Student: What is the starting design, and how does it sit? The target is a DUF4325 domain-containing protein from Pseudomonadota.

Target: MSDVFLAKEFSRHPAGRYKKDGPYSGELFREKYLIPAVDHREAIVVHLDGARGYGSSFLEEAFGGLVRMYSKETVEKFILLDSRDDNLLQRIKSYMQNAKGSDTSPKTRWFGV

Starting antibody Fv: VH: EVQLVQSGAEVKKPGASVKVSCKASGYNFTRHLLYWVRQAPGQGLEWIGEILPVTNQINFNEKFKSRATLTVDTSTSTAYLELSSLRSEDTAVYYCARPDYEDYWGQGTLVTVSS VL: DIQMTQSPSSLSASVGDRVTITCKASQNIKKNLAWFQQKPGKAPKGLIRSGSTLESGVPSRFSGSGSGTDFTLTISSLQPEDFATYYCQQYYTTPYTFGQGTKVEIK

A model of the two together, with the target as the first chain:
């Protein structure tokens, strides 16, 4: 799939970090839509408009979690973001920049990030 | 069916340039990463670089950066590798490849550099 | 650049043997490693990606394991069509790099 319309195809109410937190978590979004694009080395556009809002835990796990599995270089190559909300785009870029590489230890874990 | 069809063998003199083409079919050419890899006779594989057509993002092995050019023509779904200032050690089979679960490689293009 | 070192450089084996090839990365590449098979005069063929994920159409006797810096390709019961040269490749960061290759020969 070359384009992903998150509000339409996943949820208008994305929320939570992990799958155990609810049915529309950042972990689940990463697994269904982001990991396959990177693994196929195929660029996708993630369209973020239309959702009722994005929590920090959702965004950090979806996008920061992806950087923890691959590299920031790889993620930025294949995951292209589209939104009218520049502040949202900057939040996501910050989560990807600040994601700890292979180290997911509790000392680097941020609430809501 | 995914296919990558490369241009034919080339014989070049030292100092010349060569341009190898790779015509793609059967997939979304603009959204998919494409590699160039070479293999000198009896040697291993050497990654030259990559291009992602939709963003025109290009990355090179530093060894080739000053002499190599990667381009695409999206209207014909064709990728090109141009290598200039050829030397005898550039004699190799040059491959284009589309990495994926179903990894696809062109048939290879032999470039021979001899005086 | 990330160096990829394969071991052994070559081996001789019989049909039915279990064959193990290792690949060591000079730095942590997480699971961003692929294995390729190449027969003389042919383009390489992908076998394994993400360290352990079997590519489409690849026989189940091939398996990959490892993460970080140490990776293994195993052929559980060598078949006549498996005599080839095998390469690992990291795709964690550019420039992507191949190991030097392991030639598997018939004994």
């Amino acid at each position: 799939m070359s384009d992903v319309f998150l509000a339409k195809e996943f949820s208008r109410h994305p929320a939570g970090r992990y799958k155990k937190d609810g049915p529309y978590s950042g972990e689940l979004f990463r697994e269904k839509y982001l990991i396959p694009a990177v693994d196929h080395r195929e660029a996708i556009v993630v369209h973020l408009d239309g959702a009722r809002g994005y929590g920090s835990s959702f965004l950090e796990e979806a996008f920061g979690g992806l950087v923890r599995m691959y590299s920031k270089e790889t993620v930025e190559k294949f995951i292209l973001l589209d939104s009218r909300d520049d502040n949202l785009l900057q939040r996501i870029k910050s989560y990807m920049q600040n994601a700890k590489g292979s180290d997911t230890s509790p000392k680097t874990r941020w609430f809501g990030v | 069916e995914v296919q990558l069809v490369q241009s034919g063998a080339e014989v070049k003199k030292p100092g010349a340039s060569v341009k190898v083409s790779c015509k793609a079919s059967g997939y979304n050419f603009t959204r998919h990463l494409l590699y160039w890899v070479r293999q000198a006779p009896g040697q291993g594989l050497e990654w030259i670089g990559e291009i992602l057509p939709v963003t025109n993002q290009i990355n090179f092995n530093e060894k080739f950066k000053s002499r190599a050019t990667l381009t695409v023509d999206t209207s014909t779904s064709t990728a090109y590798l141009e290598l200039s200032s050829l030397r005898s050690e550039d004699t190799a089979v040059y491959y284009c490849a589309r990495p994926d679960y179903e990894d696809y490689w062109g048939q290879g293009t032999l470039v021979t550099v001899s005086s | 650049d990330i160096q990829m070192t394969q071991s052994p450089s070559s081996l001789s084996a019989s049909v039915g043997d279990r064959v193990t090839i290792t690949c060591k990365a000079s730095q942590n590449i997480k699971k961003n490693l692929a294995w390729f098979q190449q027969k003389p005069g042919k383009a390489p063929k992908g076998l394994i990606r993400s360290g352990s994920t079997l590519e489409s159409g690849v026989p189940s006797r091939f398996s990959g394991s490892g993460s970080g810096t140490d990776f293994t390709l195993t052929i559980s019961s060598l078949q006549p069509e498996d005599f080839a040269t095998y390469y690992c490749q990291q795709y964690y960061t550019t420039p992507y790099t191949f190991g030097q290759g392991t030639k598997v020969e018939i004994k």

Tutor: All structures and binding effects here come from prediction, not from laboratory measurement. H: and L: mark the antibody's heavy and light chains, each numbered sequentially; unprefixed residues are the target's.

The heavy chain covers His40 through Ala43 and reaches Phe78 and Leu80, with salt bridges from H:Arg31 to Asp3 and from H:Glu50 to Lys77. The light chain lies mainly along Arg68 through Lys77, two helical stretches linked by Ser71.

Student: The first trial is H:P99G. In CDR-H3, H:Pro99 rests against Arg41. What happens?

Tutor: It scores far below the starting design, with no reliable pose. Glycine removes both the ring's surface and its restraint on the backbone, which may leave the loop too flexible.

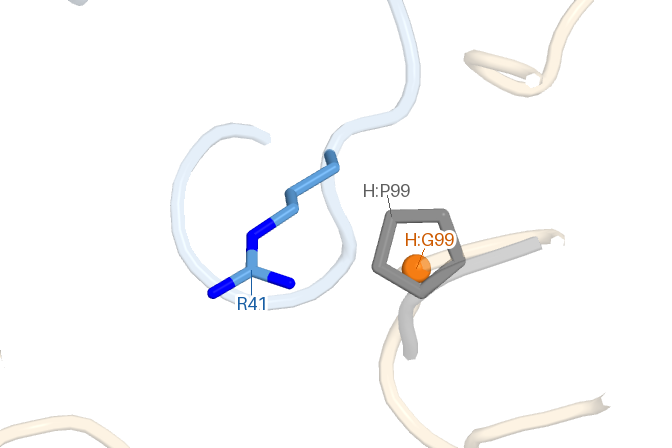
H:P99G overlaid on the parent pose near Arg41, with the old side chain gray, the new one orange and target residues blue. Here and below, any dashes link polar atoms that lie close in one sampled model; the discussion ignores those that don't recur across predictions.

Student: What about L:T93V in CDR-L3, where L:Thr93 hydrogen-bonds to Glu73?

Tutor: Predicted binding is improved, and this becomes the parent sequence. Valine only grazes Ser71 and Glu73, so the contacts don't explain the gain. It keeps threonine's branched shape, and the hydroxyl appears dispensable.

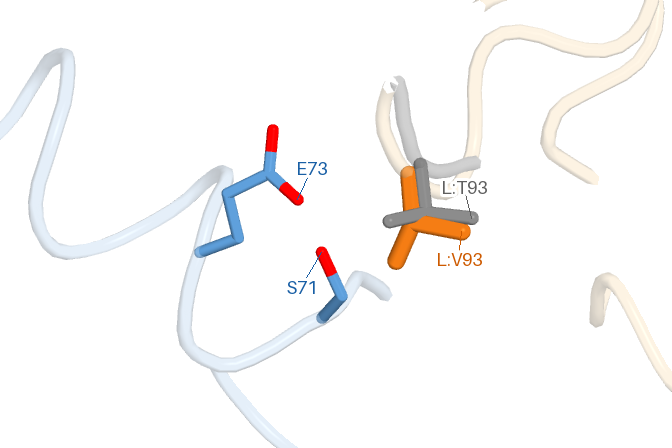
L:T93V beside Ser71 and Glu73.

Student: H:Thr55 in CDR-H2 lies against Leu80. How does H:T55I fare?

Tutor: It is predicted to bind worse than the parent sequence. Isoleucine still meets Leu80, and H:Leu52 gains contact with Phe78, but H:Asp100 loses its hydrogen bond to His40. Extra bulk may nudge the heavy chain out of position.

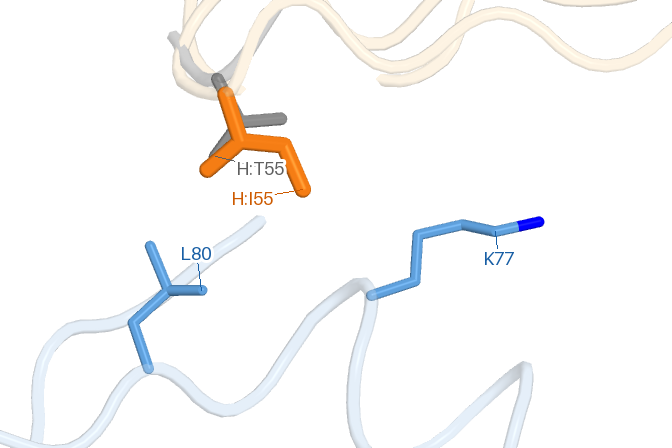
H:T55I with Lys77 and Leu80.

Student: L:Tyr92 in CDR-L3 packs against Tyr70 and Ser71, while its backbone hydrogen-bonds to Ser71 and Thr74. What does L:Y92S do?

Tutor: Predicted binding is sharply reduced, and the placement becomes uncertain. Serine could make the same backbone bonds, but it probably lacks the bulk to seat the loop against the target.

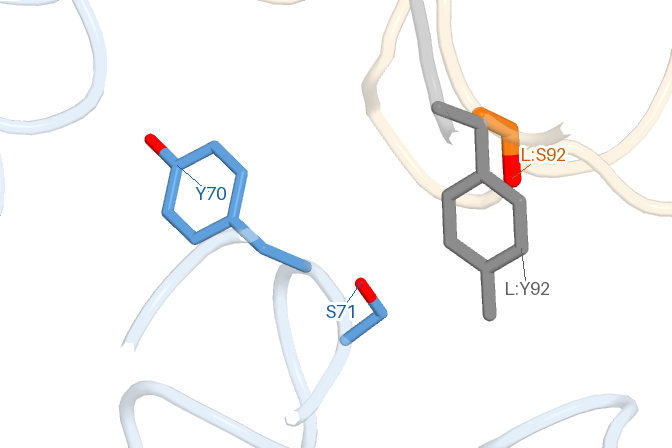
L:Y92S beside Tyr70 and Ser71.

Student: And H:Q57Y, where the CDR-H2 glutamine leans on Lys77?

Tutor: That is expected to be a weaker binder. Tyrosine also leans on Lys77, and H:Leu52 picks up Phe78, but L:Lys30 loses its hydrogen bond to the Tyr70 backbone. The ring adds no new partner of its own and may disturb the fit elsewhere.

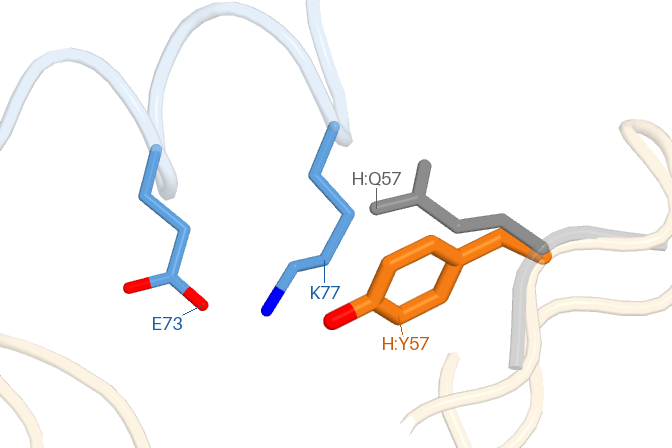
H:Q57Y with Glu73 and Lys77.

Student: L:Thr94 in CDR-L3 packs against Glu73 and hydrogen-bonds to it through both backbone and side chain. How does L:T94V compare?

Tutor: It scores far below the parent sequence. Valine makes no lasting contact, and the pose shifts. H:Thr55 leaves Leu80, L:Tyr92 loses its bond to Thr74, and H:Glu50 is no longer near the like-charged Glu73. Since valine is shaped like threonine, the missing hydroxyl is the likely cause, in contrast to the same swap next door.

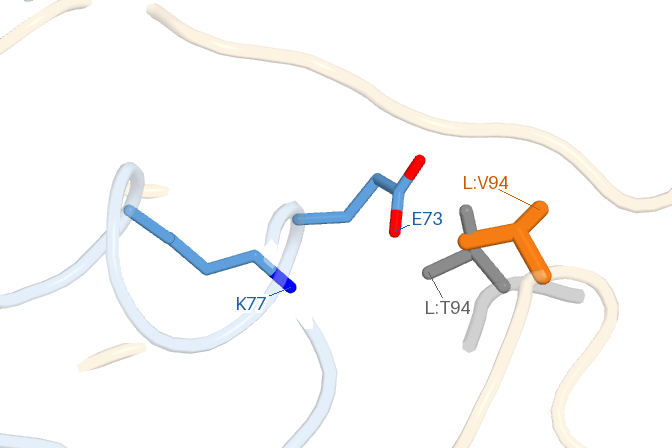
L:T94V with Glu73 and Lys77.

Student: L:Val93 only brushes Ser71 and Glu73. What comes of L:V93F?

Tutor: It is predicted to bind much worse and has no dependable pose. Threonine and valine both fit here, so the large ring may crowd the target or distort the loop.

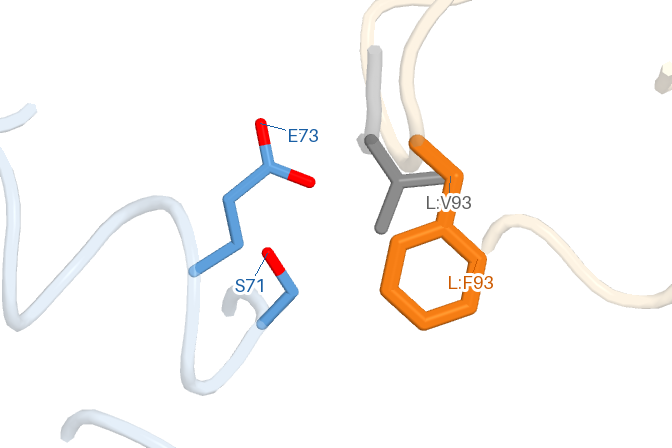
L:V93F overlaid on the parent pose near Ser71 and Glu73.

Student: In CDR-H1, H:Leu33 makes a backbone-to-backbone hydrogen bond with Arg41 and packs against Arg41 and Phe78. What about H:L33N?

Tutor: Predicted binding is reduced. Asparagine keeps the backbone bond and the Phe78 contact but stops packing on Arg41, while H:Leu52 gains Phe78. A polar amide probably suits the aromatic ring and arginine's hydrocarbon stem less well than leucine does.

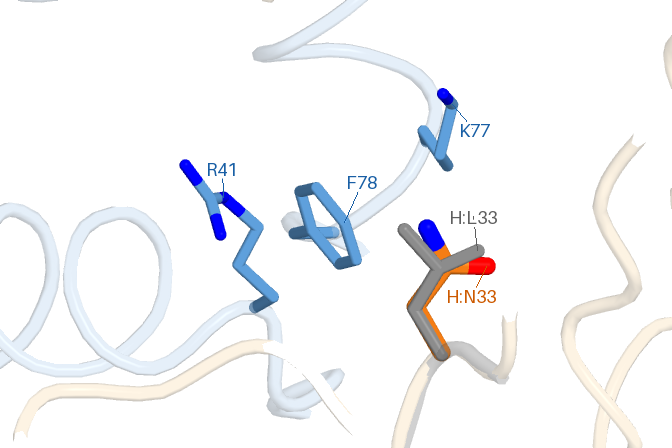
H:L33N among Arg41, Lys77 and Phe78.

Student: And H:L33K, replacing that same leucine between Arg41 and Phe78?

Tutor: It scores far below the parent sequence, without a trustworthy pose. Lysine would put a positive charge near Arg41 and Lys77, plausibly adding repulsion to the loss of nonpolar packing.

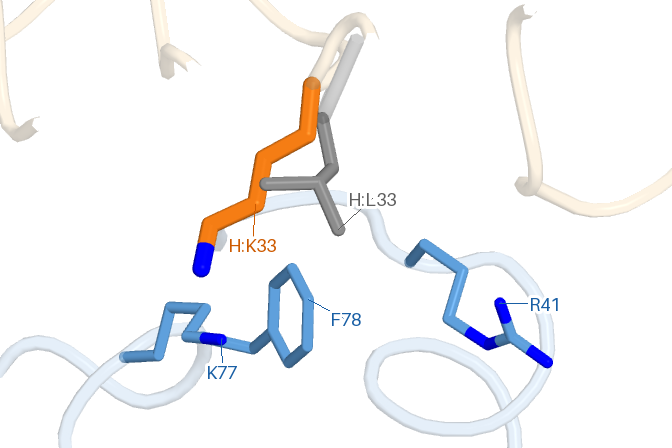
H:L33K overlaid on the parent pose among Arg41, Lys77 and Phe78.

Student: L:Lys30 in CDR-L1 hydrogen-bonds to the backbones of Arg68 and Tyr70. How does L:K30L fare?

Tutor: It is expected to be a stronger binder and is carried forward. Leucine gives up those bonds and settles against Met69. That nonpolar contact may help, as may removing a positive charge near Arg68.

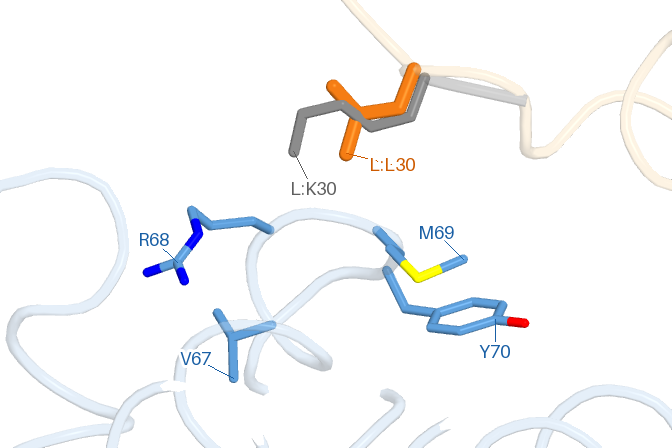
L:K30L beside Val67, Arg68, Met69 and Tyr70.

Student: What about H:T55Y+L:T94I? These threonines contact Leu80 and Glu73, respectively.

Tutor: Predicted binding is greatly reduced, and no clear pose emerges. Isoleucine lacks the hydroxyl for Glu73, and tyrosine may crowd Leu80. Both echo earlier losses, but their shares can't be separated.

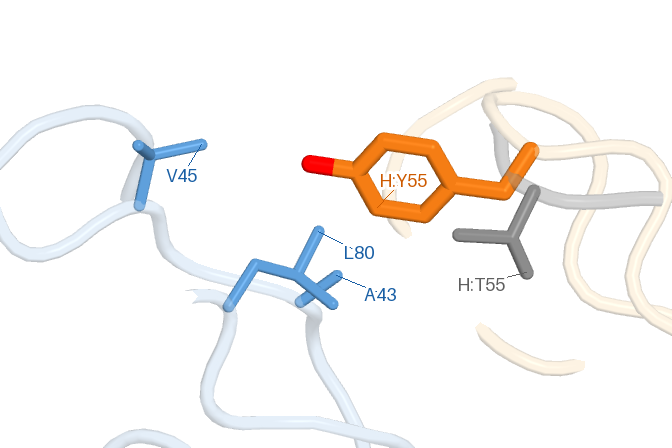
H:T55Y, from the paired edit, overlaid on the parent pose near Ala43, Val45 and Leu80.

Student: H:Tyr101 in CDR-H3 lies against Asp39 and His40. What does H:Y101V do?

Tutor: Predicted binding is essentially unchanged, and the parent sequence stays. Valine touches the same residues, suggesting that the aromatic ring isn't needed.

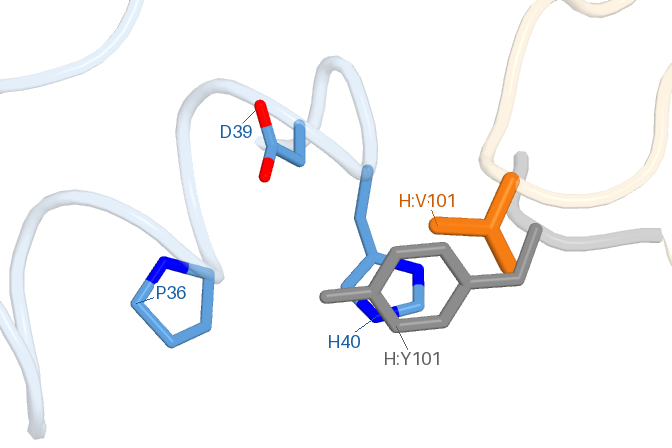
H:Y101V with Pro36, Asp39 and His40.

Student: In H:D100G+L:S50Y, the CDR-H3 aspartate packs against and hydrogen-bonds to His40, while the CDR-L2 serine just skims Asp39. What is the result?

Tutor: The pair scores above the parent sequence, and both edits are kept. L:Tyr50 packs against Met69 and Tyr70 and hydrogen-bonds to the Met69 backbone. H:Gly100 only grazes Asp39, His40 and Arg41, while H:His32 and H:Leu33 stop packing on Arg41. Tyrosine may fill unused space, and glycine removes a negative charge near Asp39, but neither edit can be credited alone.

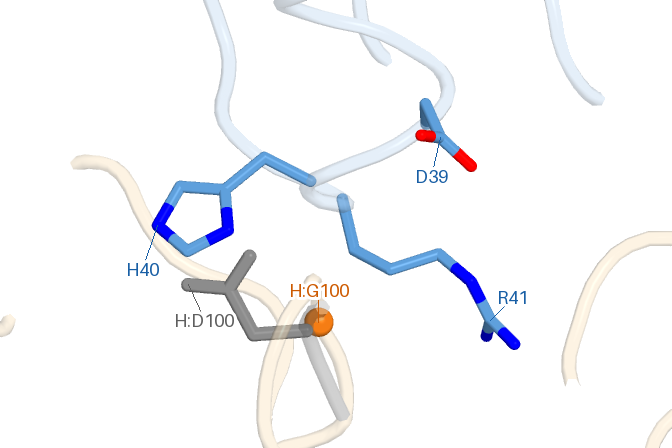
H:D100G, from the paired edit, beside Asp39, His40 and Arg41.

Student: How about H:Y101S+L:Y92F? H:Tyr101 packs against Asp39 and His40, now with a backbone bond to His40, and L:Tyr92 contacts Tyr70, Ser71 and Thr74.

Tutor: It scores about level with the parent sequence and isn't adopted. Serine trades packing for hydrogen bonds to His40 and the Asp39 backbone. Phenylalanine preserves the contacts of L:Tyr92, so that hydroxyl seems unnecessary.

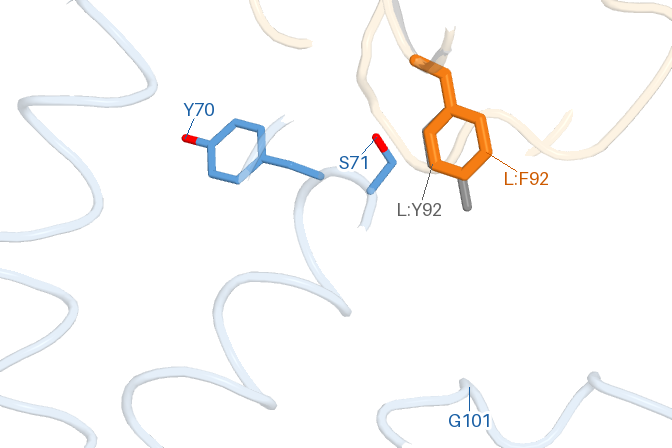
L:Y92F, from the paired edit, with Tyr70, Ser71 and Gly101.

Student: What about L:Y92L+L:T94H, changing the tyrosine on Tyr70 and Ser71 and the threonine bonded to Glu73?

Tutor: It is predicted to bind worse. Leucine touches Tyr70 but loses the Ser71 packing and the backbone bonds to Ser71 and Thr74. Histidine hydrogen-bonds to Lys77 instead of Glu73. Elsewhere, H:Leu33 regains Arg41 and H:Glu50 is no longer close to Glu73. Losing the hold on Glu73 may loosen the loop, though this trial can't apportion the effect.

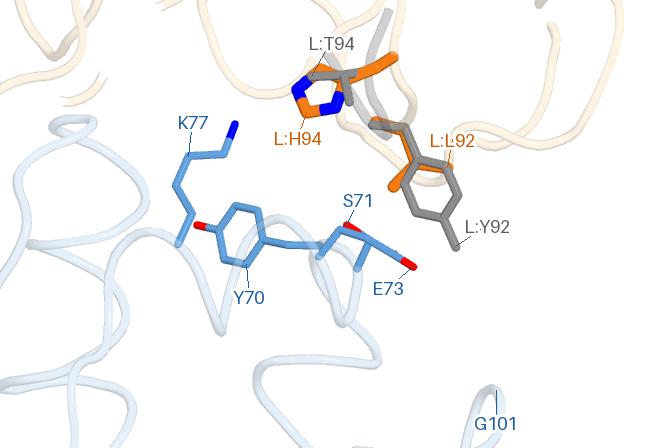
L:Y92L+L:T94H with Tyr70, Ser71, Glu73, Lys77 and Gly101.

Student: And L:L30T+L:Y92L? L:Leu30 now rests on Met69 and Ser102, and L:Tyr92 on Tyr70 and Ser71.

Tutor: Predicted binding is about the same, so the parent sequence stands. Threonine hydrogen-bonds to the Met69 backbone. Leucine packs on Ser71 and keeps the backbone bonds to Ser71 and Thr74. Its tolerance here points to L:T94H in the previous loss, although L:L30T could be compensating.

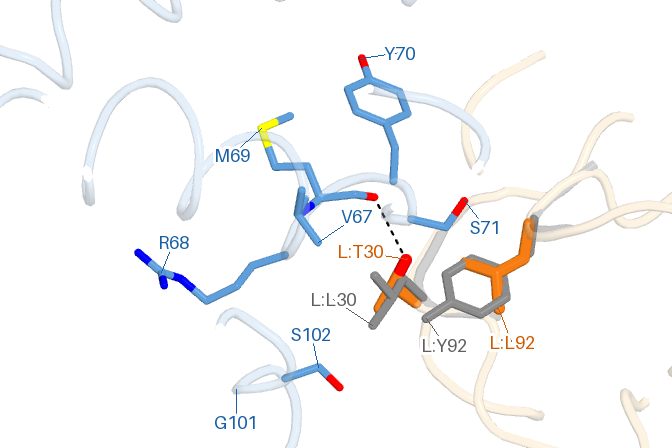
L:L30T+L:Y92L with Val67 through Ser71, Gly101 and Ser102.

Student: Which design comes out best overall?

Tutor: The one carrying L:T93V+L:K30L+H:D100G+L:S50Y. It is predicted to bind far better than the start, with a confidently modelled interface.

Final sequence: VH: EVQLVQSGAEVKKPGASVKVSCKASGYNFTRHLLYWVRQAPGQGLEWIGEILPVTNQINFNEKFKSRATLTVDTSTSTAYLELSSLRSEDTAVYYCARPGYEDYWGQGTLVTVSS VL: DIQMTQSPSSLSASVGDRVTITCKASQNILKNLAWFQQKPGKAPKGLIRYGSTLESGVPSRFSGSGSGTDFTLTISSLQPEDFATYYCQQYYVTPYTFGQGTKVEIK

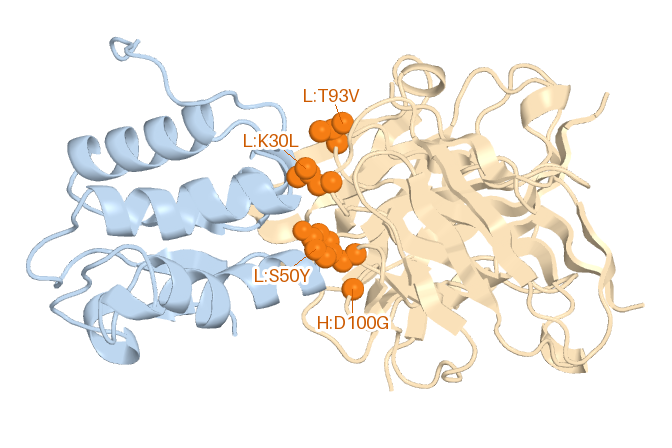
The final complex, with the target pale blue, the binder pale orange and side chains that differ from the start as orange spheres.

Student: So what does this target want from a binder?

Tutor: Along Ser71 to Thr74, the predictions favor threonine at L:94 bonding to Glu73, compact valine at L:93, and a sizeable hydrophobic side chain at L:92, whether tyrosine, phenylalanine or perhaps leucine. Around Met69, they favor an uncharged residue at L:30 and tyrosine at L:50, the latter seen only together with glycine at H:100.

Near Arg41 and Phe78, they favor proline at H:99 and leucine at H:33, while H:101 is permissive. The final model also pairs H:Arg31 with Asp3, H:Glu50 with Lys77 and L:Arg49 with Asp39, though no trial tests those salt bridges.

They disfavor glycine at H:99, polar or positive residues at H:33, added bulk at H:55, H:57 or L:93, shrinking L:92 to serine, and giving up the hydroxyl at L:94.